Side-chain requirements of a minibinder directed at a DUF503 domain-containing protein

The target was a bacterial DUF503 domain-containing protein, and the binder was a helical miniprotein of 91 residues. All structures and binding effects described here are model predictions, not experimental findings.

Target sequence: MKAYLGLYTARLETPARSLKEKRALIKPALERLKARFPVSAARLYGLDAWGYEVVGFTLLGNDPAWVEETMRAAARFLAEAGGFQVALEEFRLEAFELDGLL

Starting binder sequence: DPEVKKLLERFAKIFAKAAEKIIKKYSKSGNKEELAEQLMIFIELSHYFNMQFAENLKKQGKDMDELEKILEKRREEQLKAVRDYLKEENQ

The site was a face of the target's β-sheet together with its C-terminal tail. Target L5, L7, L44, V54, G56 and T58 formed a largely nonpolar surface, met mainly by binder helix 2. Binder helix 1 ran along the strand bearing target E90, R92, E94 and F96 and reached the tail at L101. Each candidate was made from the current lead, initially the starting design, and compared with it.

1. In the computational screen, F42→L + E44→Y was predicted to weaken binding greatly. Binder F42 had rested on target L7, and binder E44 on target L44. The candidate had no reliable pose, so its contacts could not be read. Lost aromatic surface or a poorly accommodated tyrosine could have been responsible, and the starting design was kept.

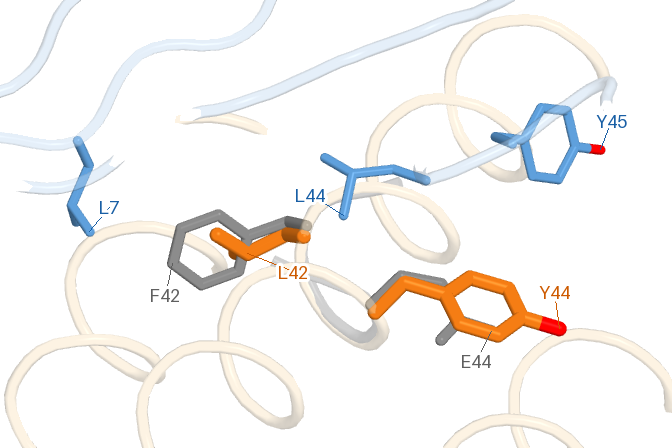
F42→L + E44→Y overlaid on the earlier pose near target L7, L44 and Y45, with old side chains in gray, new ones in orange and target residues in blue. Dashes in these pictures mark polar contacts in a single prediction; only those that persist from model to model count as bonds in the text.

2. With E37→T, the binder's expected affinity fell sharply. In helix 2, E37 had lain against target Y45, and no dependable pose remained after the mutation. Threonine is shorter and, being β-branched, less suited to a helix, so it may have lost reach or disturbed the local backbone. E37 was retained.

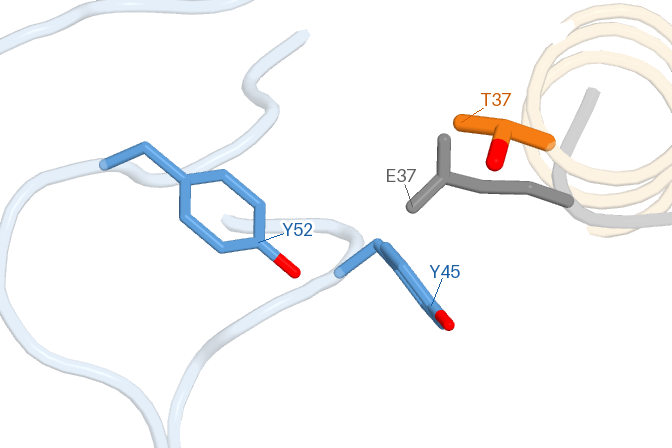
E37→T beside target Y45 and Y52.

3. The predicted affinity of R10→K + K17→Q was improved. Binder K10 preserved the hydrogen bond that arginine had made to the backbone of target E97, while position 17 had no stable target contact before or after. The contacts therefore did not explain the gain, nor could it be assigned to either helix 1 mutation. Both entered the current lead.

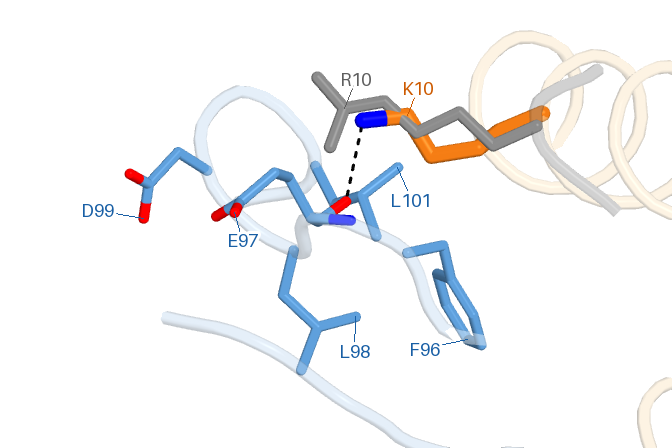
R10→K beside target F96, E97, L98, D99 and L101.

4. For I22→L + L45→F, modelled binding was far lower, and the pair was dropped. Binder I22 had touched target R92, and binder L45 had sat centrally on the sheet against target L7, L44, G56 and T58. The candidate could not be placed with confidence. A rigid ring may have been too large for the space leucine filled, although the change at 22 could also have contributed.

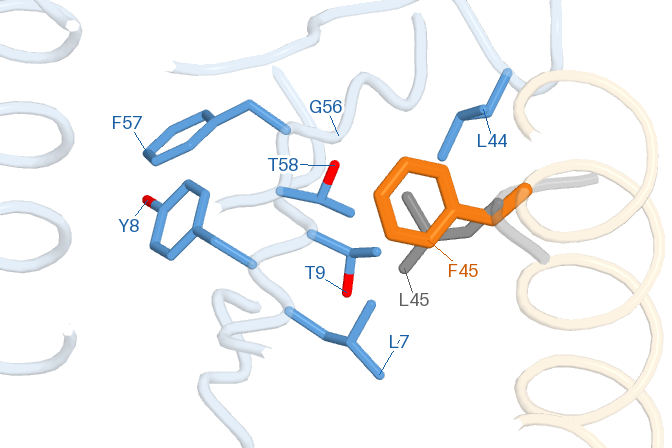
L45→F among target L7, Y8, T9, L44, G56, F57 and T58.

5. What Q17→R did to predicted binding was improve it. Binder Q17 had made no lasting contact, whereas arginine formed a salt bridge with target E94. Its long side chain and broad, positively charged tip apparently suited this acidic strand, although the original lysine had made no such pairing. The candidate became the current lead.

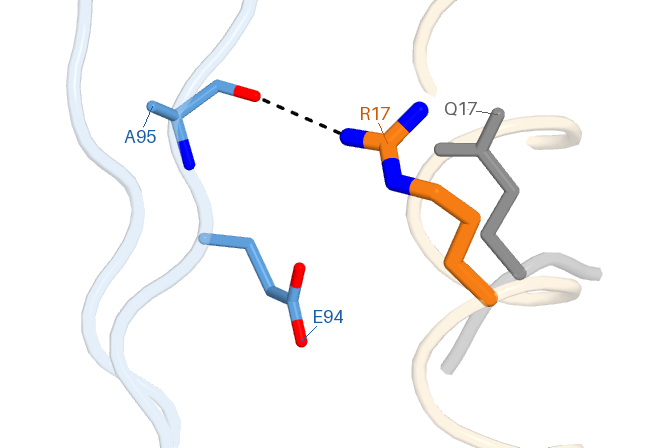
Q17→R beside target E94 and A95.

6. In the screen, R17→E + L45→Y was predicted to weaken binding severely, and no credible pose emerged. The first mutation put a negative charge where binder R17 had paired with target E94. The second placed a large, polar ring where binder L45 had fitted against target L7, T9, L44, G56 and T58. Repulsion and crowding were both plausible, and neither mutation was kept.

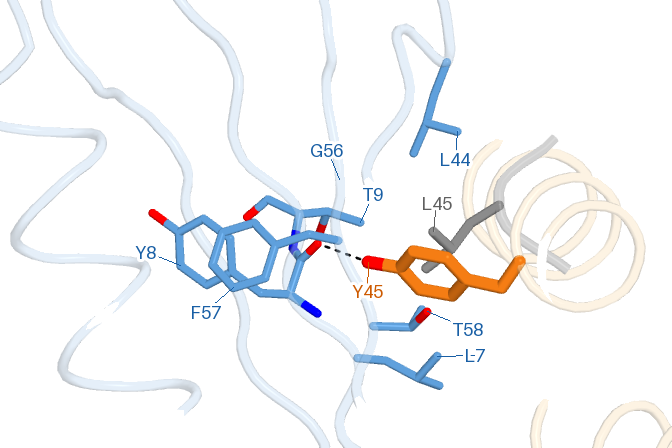
L45→Y among target L7, Y8, T9, L44, G56, F57 and T58.

7. When the binder carried Y48→E, its expected affinity held about steady. Binder Y48 had covered target S40, A41 and A42 and hydrogen-bonded to the A41 backbone; glutamate instead hydrogen-bonded to S40 and touched A42. Nearby, binder L45, F49 and Q52 gained contacts with target F57, L60 and S40, respectively. Closer seating of these neighbours may have offset the loss of the ring. The current lead was unchanged.

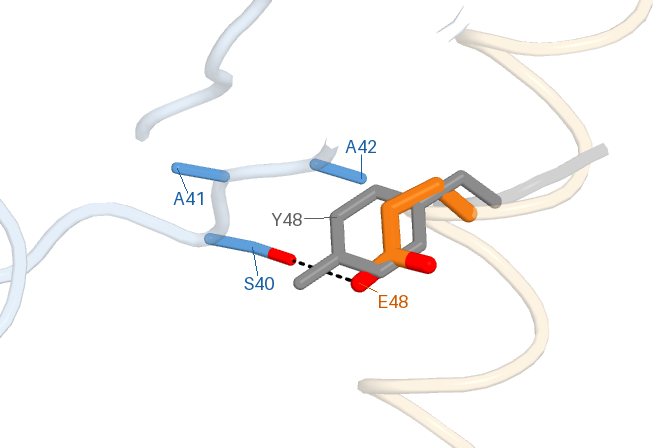
Y48→E beside target S40, A41 and A42.

8. The predicted affinity of L7→F + R17→F was heavily compromised. Binder L7 had only grazed target L98 in the tail, while binder R17 had paired with target E94. No trustworthy pose was obtained. Phenylalanine could not supply that salt bridge, and added bulk beside the tail may also have mattered. The pair was discarded.

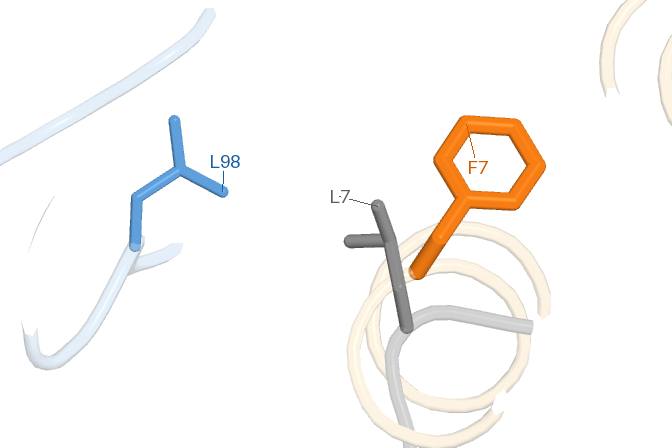
L7→F overlaid on the earlier pose near target L98.

9. For I14→V + Y48→E, modelled binding was higher. Binder V14 lay against target E94 and F96, as isoleucine had. Binder E48 kept contact with target A42 but lacked tyrosine's backbone hydrogen bond, and binder L45, F49 and Q52 gained the same contacts as in candidate 7. Because Y48→E alone had been neutral, the gain pointed to valine, alone or in concert with glutamate. The smaller side chain may have let helix 1 settle more comfortably. Both mutations were carried forward.

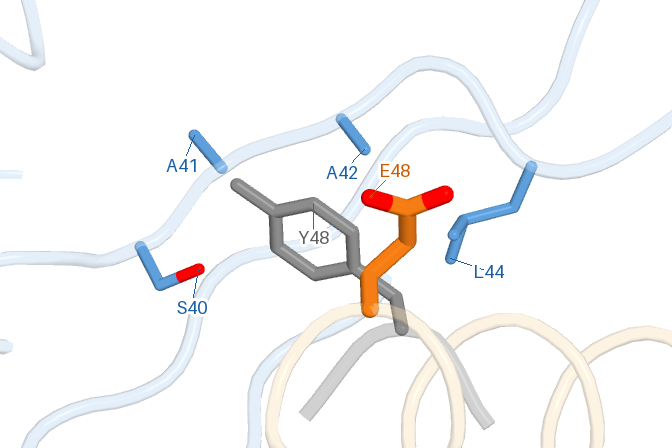
Y48→E beside target S40, A41, A42 and L44.

10. What I41→R + E48→Q did to predicted binding was reduce it. Binder I41 had nestled among target T9, Y45 and V54, but arginine touched L44 instead, and position 48 moved its contact from target A42 to S40. The pose shifted: binder E3, V4 and L7 gained contacts with target G100, L101 and F96, respectively. However, binder L7 left target L101, binder V14 left target F96, and binder K21 lost its salt bridge to target E94. A charge in isoleucine's niche was a plausible cause, though it was not tested alone. The current lead stood.

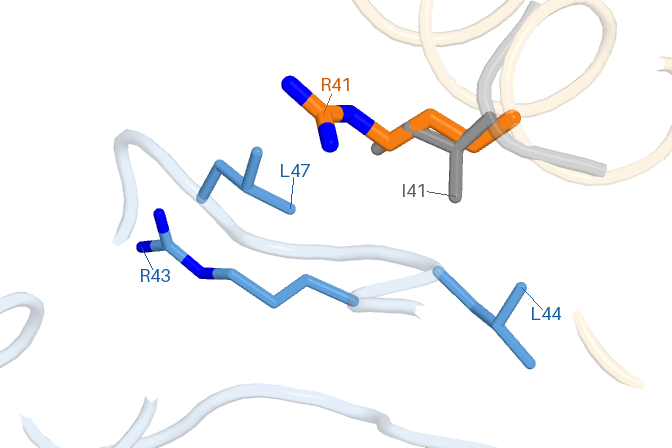
I41→R near target R43, L44 and L47, with the old binder overlaid on the new pose.

11. In the screen, L7→I was predicted to leave binding essentially unchanged. Both isomers at binder position 7 touched target L101, suggesting that the tail accepted either shape of aliphatic side chain. Leucine was retained.

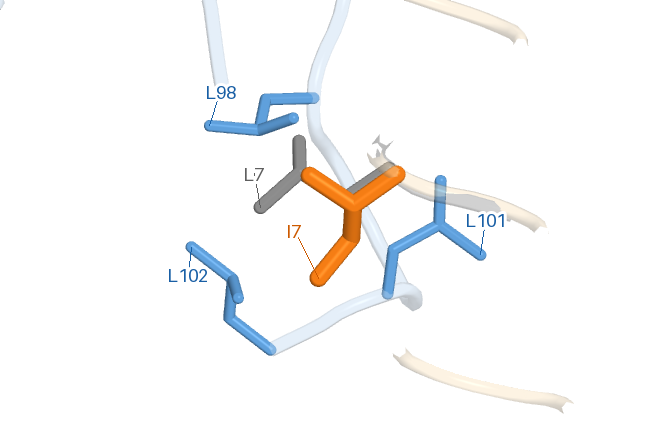
L7→I beside target L98, L101 and L102.

12. With L7→I + E44→R, expected affinity stayed about level. Binder position 7 exchanged target L101 for L98, while binder R44 preserved glutamate's contact with target L44 and added a hydrogen bond to its backbone. As L7→I alone had been neutral, position 44 appeared to accept a long side chain of either charge, with no evident benefit from the added bond. Neither mutation was adopted.

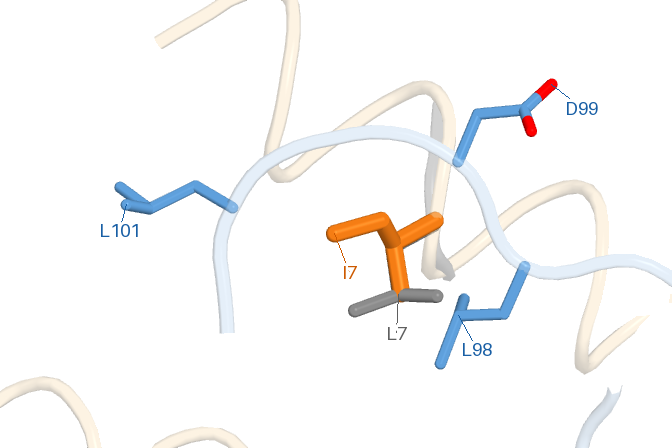
L7→I beside target L98, D99 and L101.

13. The predicted affinity of I41→K + E48→D was severely compromised, and the candidate, which lacked a reliable pose, was set aside. Lysine introduced a charge where binder I41 had met target T9, Y45 and V54. Aspartate shortened the side chain that had reached target A42 and is also a poorer helix former. The result echoed candidate 10, but again position 48 had changed alongside 41.

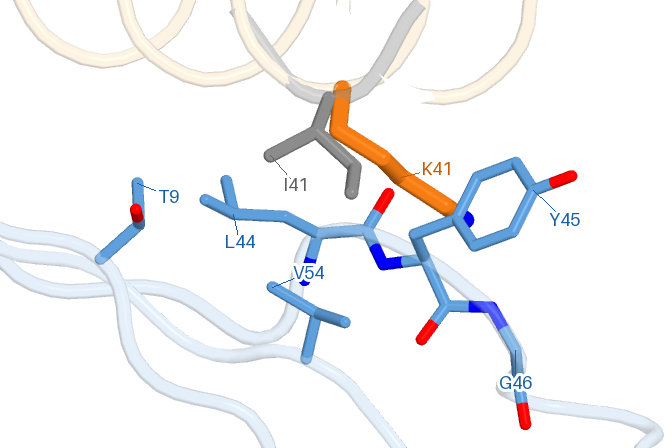
I41→K overlaid on the earlier pose near target T9, L44, Y45, G46 and V54.

14. For F15→I, modelled binding was roughly steady. Binder F15 had touched target L5, whereas isoleucine made no persistent target contact. That contact therefore seemed to contribute little, although phenylalanine stayed in the current lead.

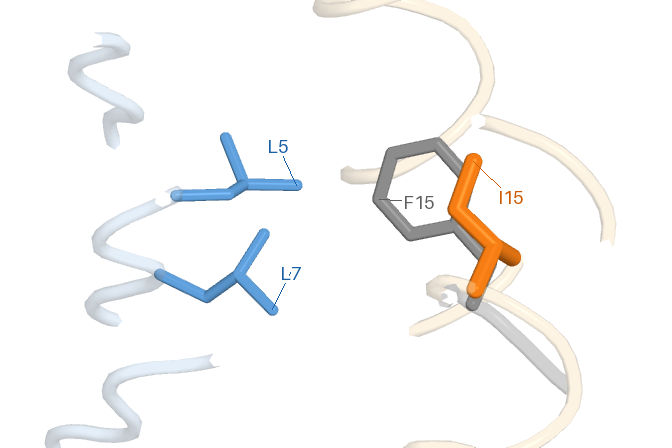
F15→I beside target L5 and L7.

15. What I22→M did to predicted binding was lower it. Both side chains at binder position 22 lay against target R92, so the contacts offered no explanation. Flexible methionine may have been more costly to order than compact isoleucine, which was kept.

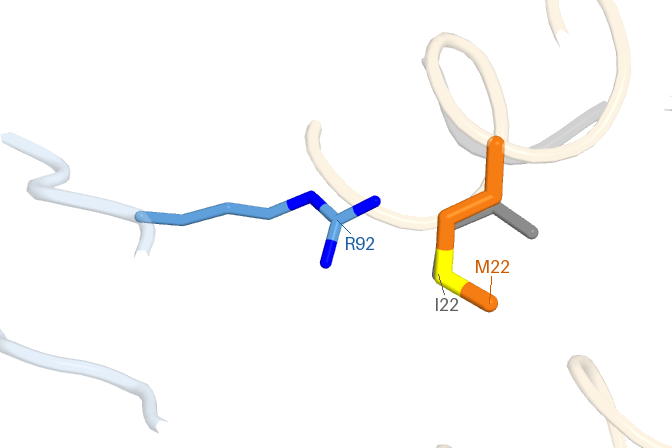
I22→M beside target R92.

16. In the screen, A18→P was predicted to weaken binding markedly and was not adopted. Binder A18 had only brushed target L7, R92 and E94. Proline made fuller contact with L7 and E94, and binder K10 gained a hydrogen bond to the backbone of target D99. However, binder F11, V14 and F42 lost their contacts with target F96, E94 and L7, respectively. Lacking a backbone NH, proline probably distorted helix 1.

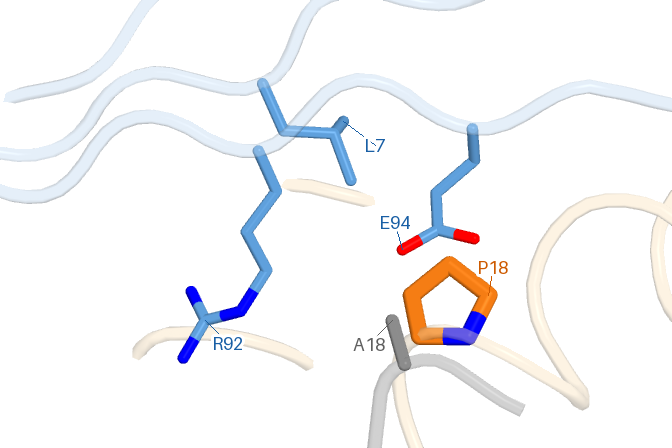
A18→P beside target L7, R92 and E94.

17. With I41→Y + L45→N, expected affinity dropped steeply, and no convincing pose remained. Binder I41 had contacted target T9, Y45 and V54, and binder L45 had contacted target L7, L44, G56, F57 and T58. A bulky ring at the former and a polar amide at the latter probably matched this surface poorly, though their effects could not be separated. Both original residues were retained.

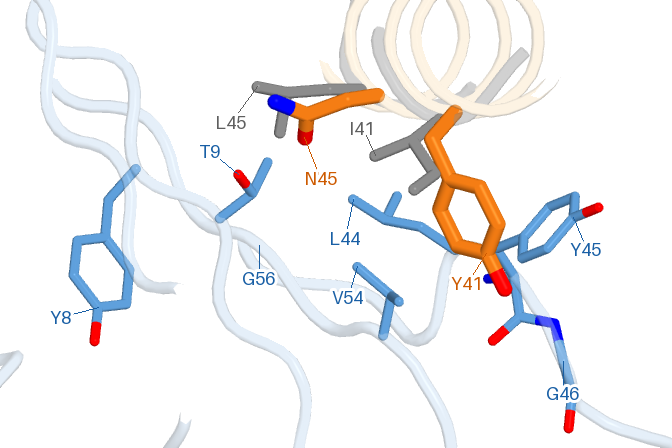
I41→Y + L45→N overlaid on the earlier pose near target Y8, T9, L44, Y45, G46, V54 and G56.

18. The predicted affinity of A18→V was improved. Where binder A18 had scarcely reached the sheet, valine rested against target R92 and E94, although binder F42 lost its contact with target L7. Valine presumably filled a small gap over the nonpolar stems of these charged residues while, unlike proline, preserving helical hydrogen bonding. The mutation was carried forward.

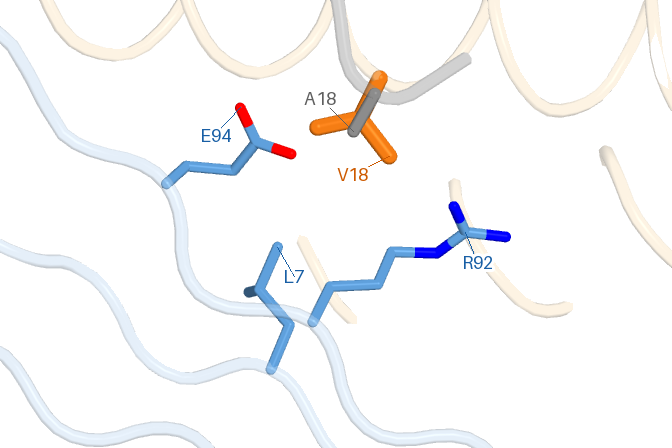
A18→V beside target L7, R92 and E94.

Candidate 18 was the best design overall, with a confidently modelled interface and predicted binding far better than at the start. Relative to the starting design, it carried R10→K + I14→V + K17→R + A18→V + Y48→E.

Final binder sequence: DPEVKKLLEKFAKVFARVAEKIIKKYSKSGNKEELAEQLMIFIELSHEFNMQFAENLKKQGKDMDELEKILEKRREEQLKAVRDYLKEENQ

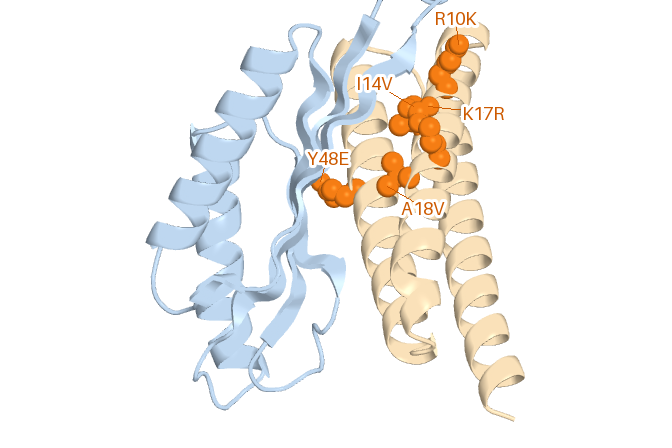
The final complex, with the target in pale blue, the binder in pale orange and side chains that differ from the start as orange spheres.

On helix 2, the predictions favored medium-sized aliphatic residues over the sheet: binder I41 against target T9, Y45 and V54, and binder L45 against target L7, L44 and G56 to T58. Every candidate replacing either with a charged, polar or aromatic residue fared worse, although all carried a second mutation. Binder E37, beside target Y45, was preferred to threonine. Binder F11 and F49 supplied aromatic contacts near target L60 but were never varied.

On helix 1, the predictions favored valine at binder positions 14 and 18, isoleucine over methionine at 22, and arginine at 17 opposite target E94. Binder K10, K21 and K25 extended this charge matching to target D99, E94 and E90, respectively. There was more latitude at binder position 7 (leucine or isoleucine), 15 (phenylalanine or isoleucine), 44 (glutamate or arginine) and 48 (tyrosine or glutamate). The predictions argued for avoiding proline within helix 1 and, more tentatively, loss of the positive charge at 17 and added bulk or polarity at 41 and 45.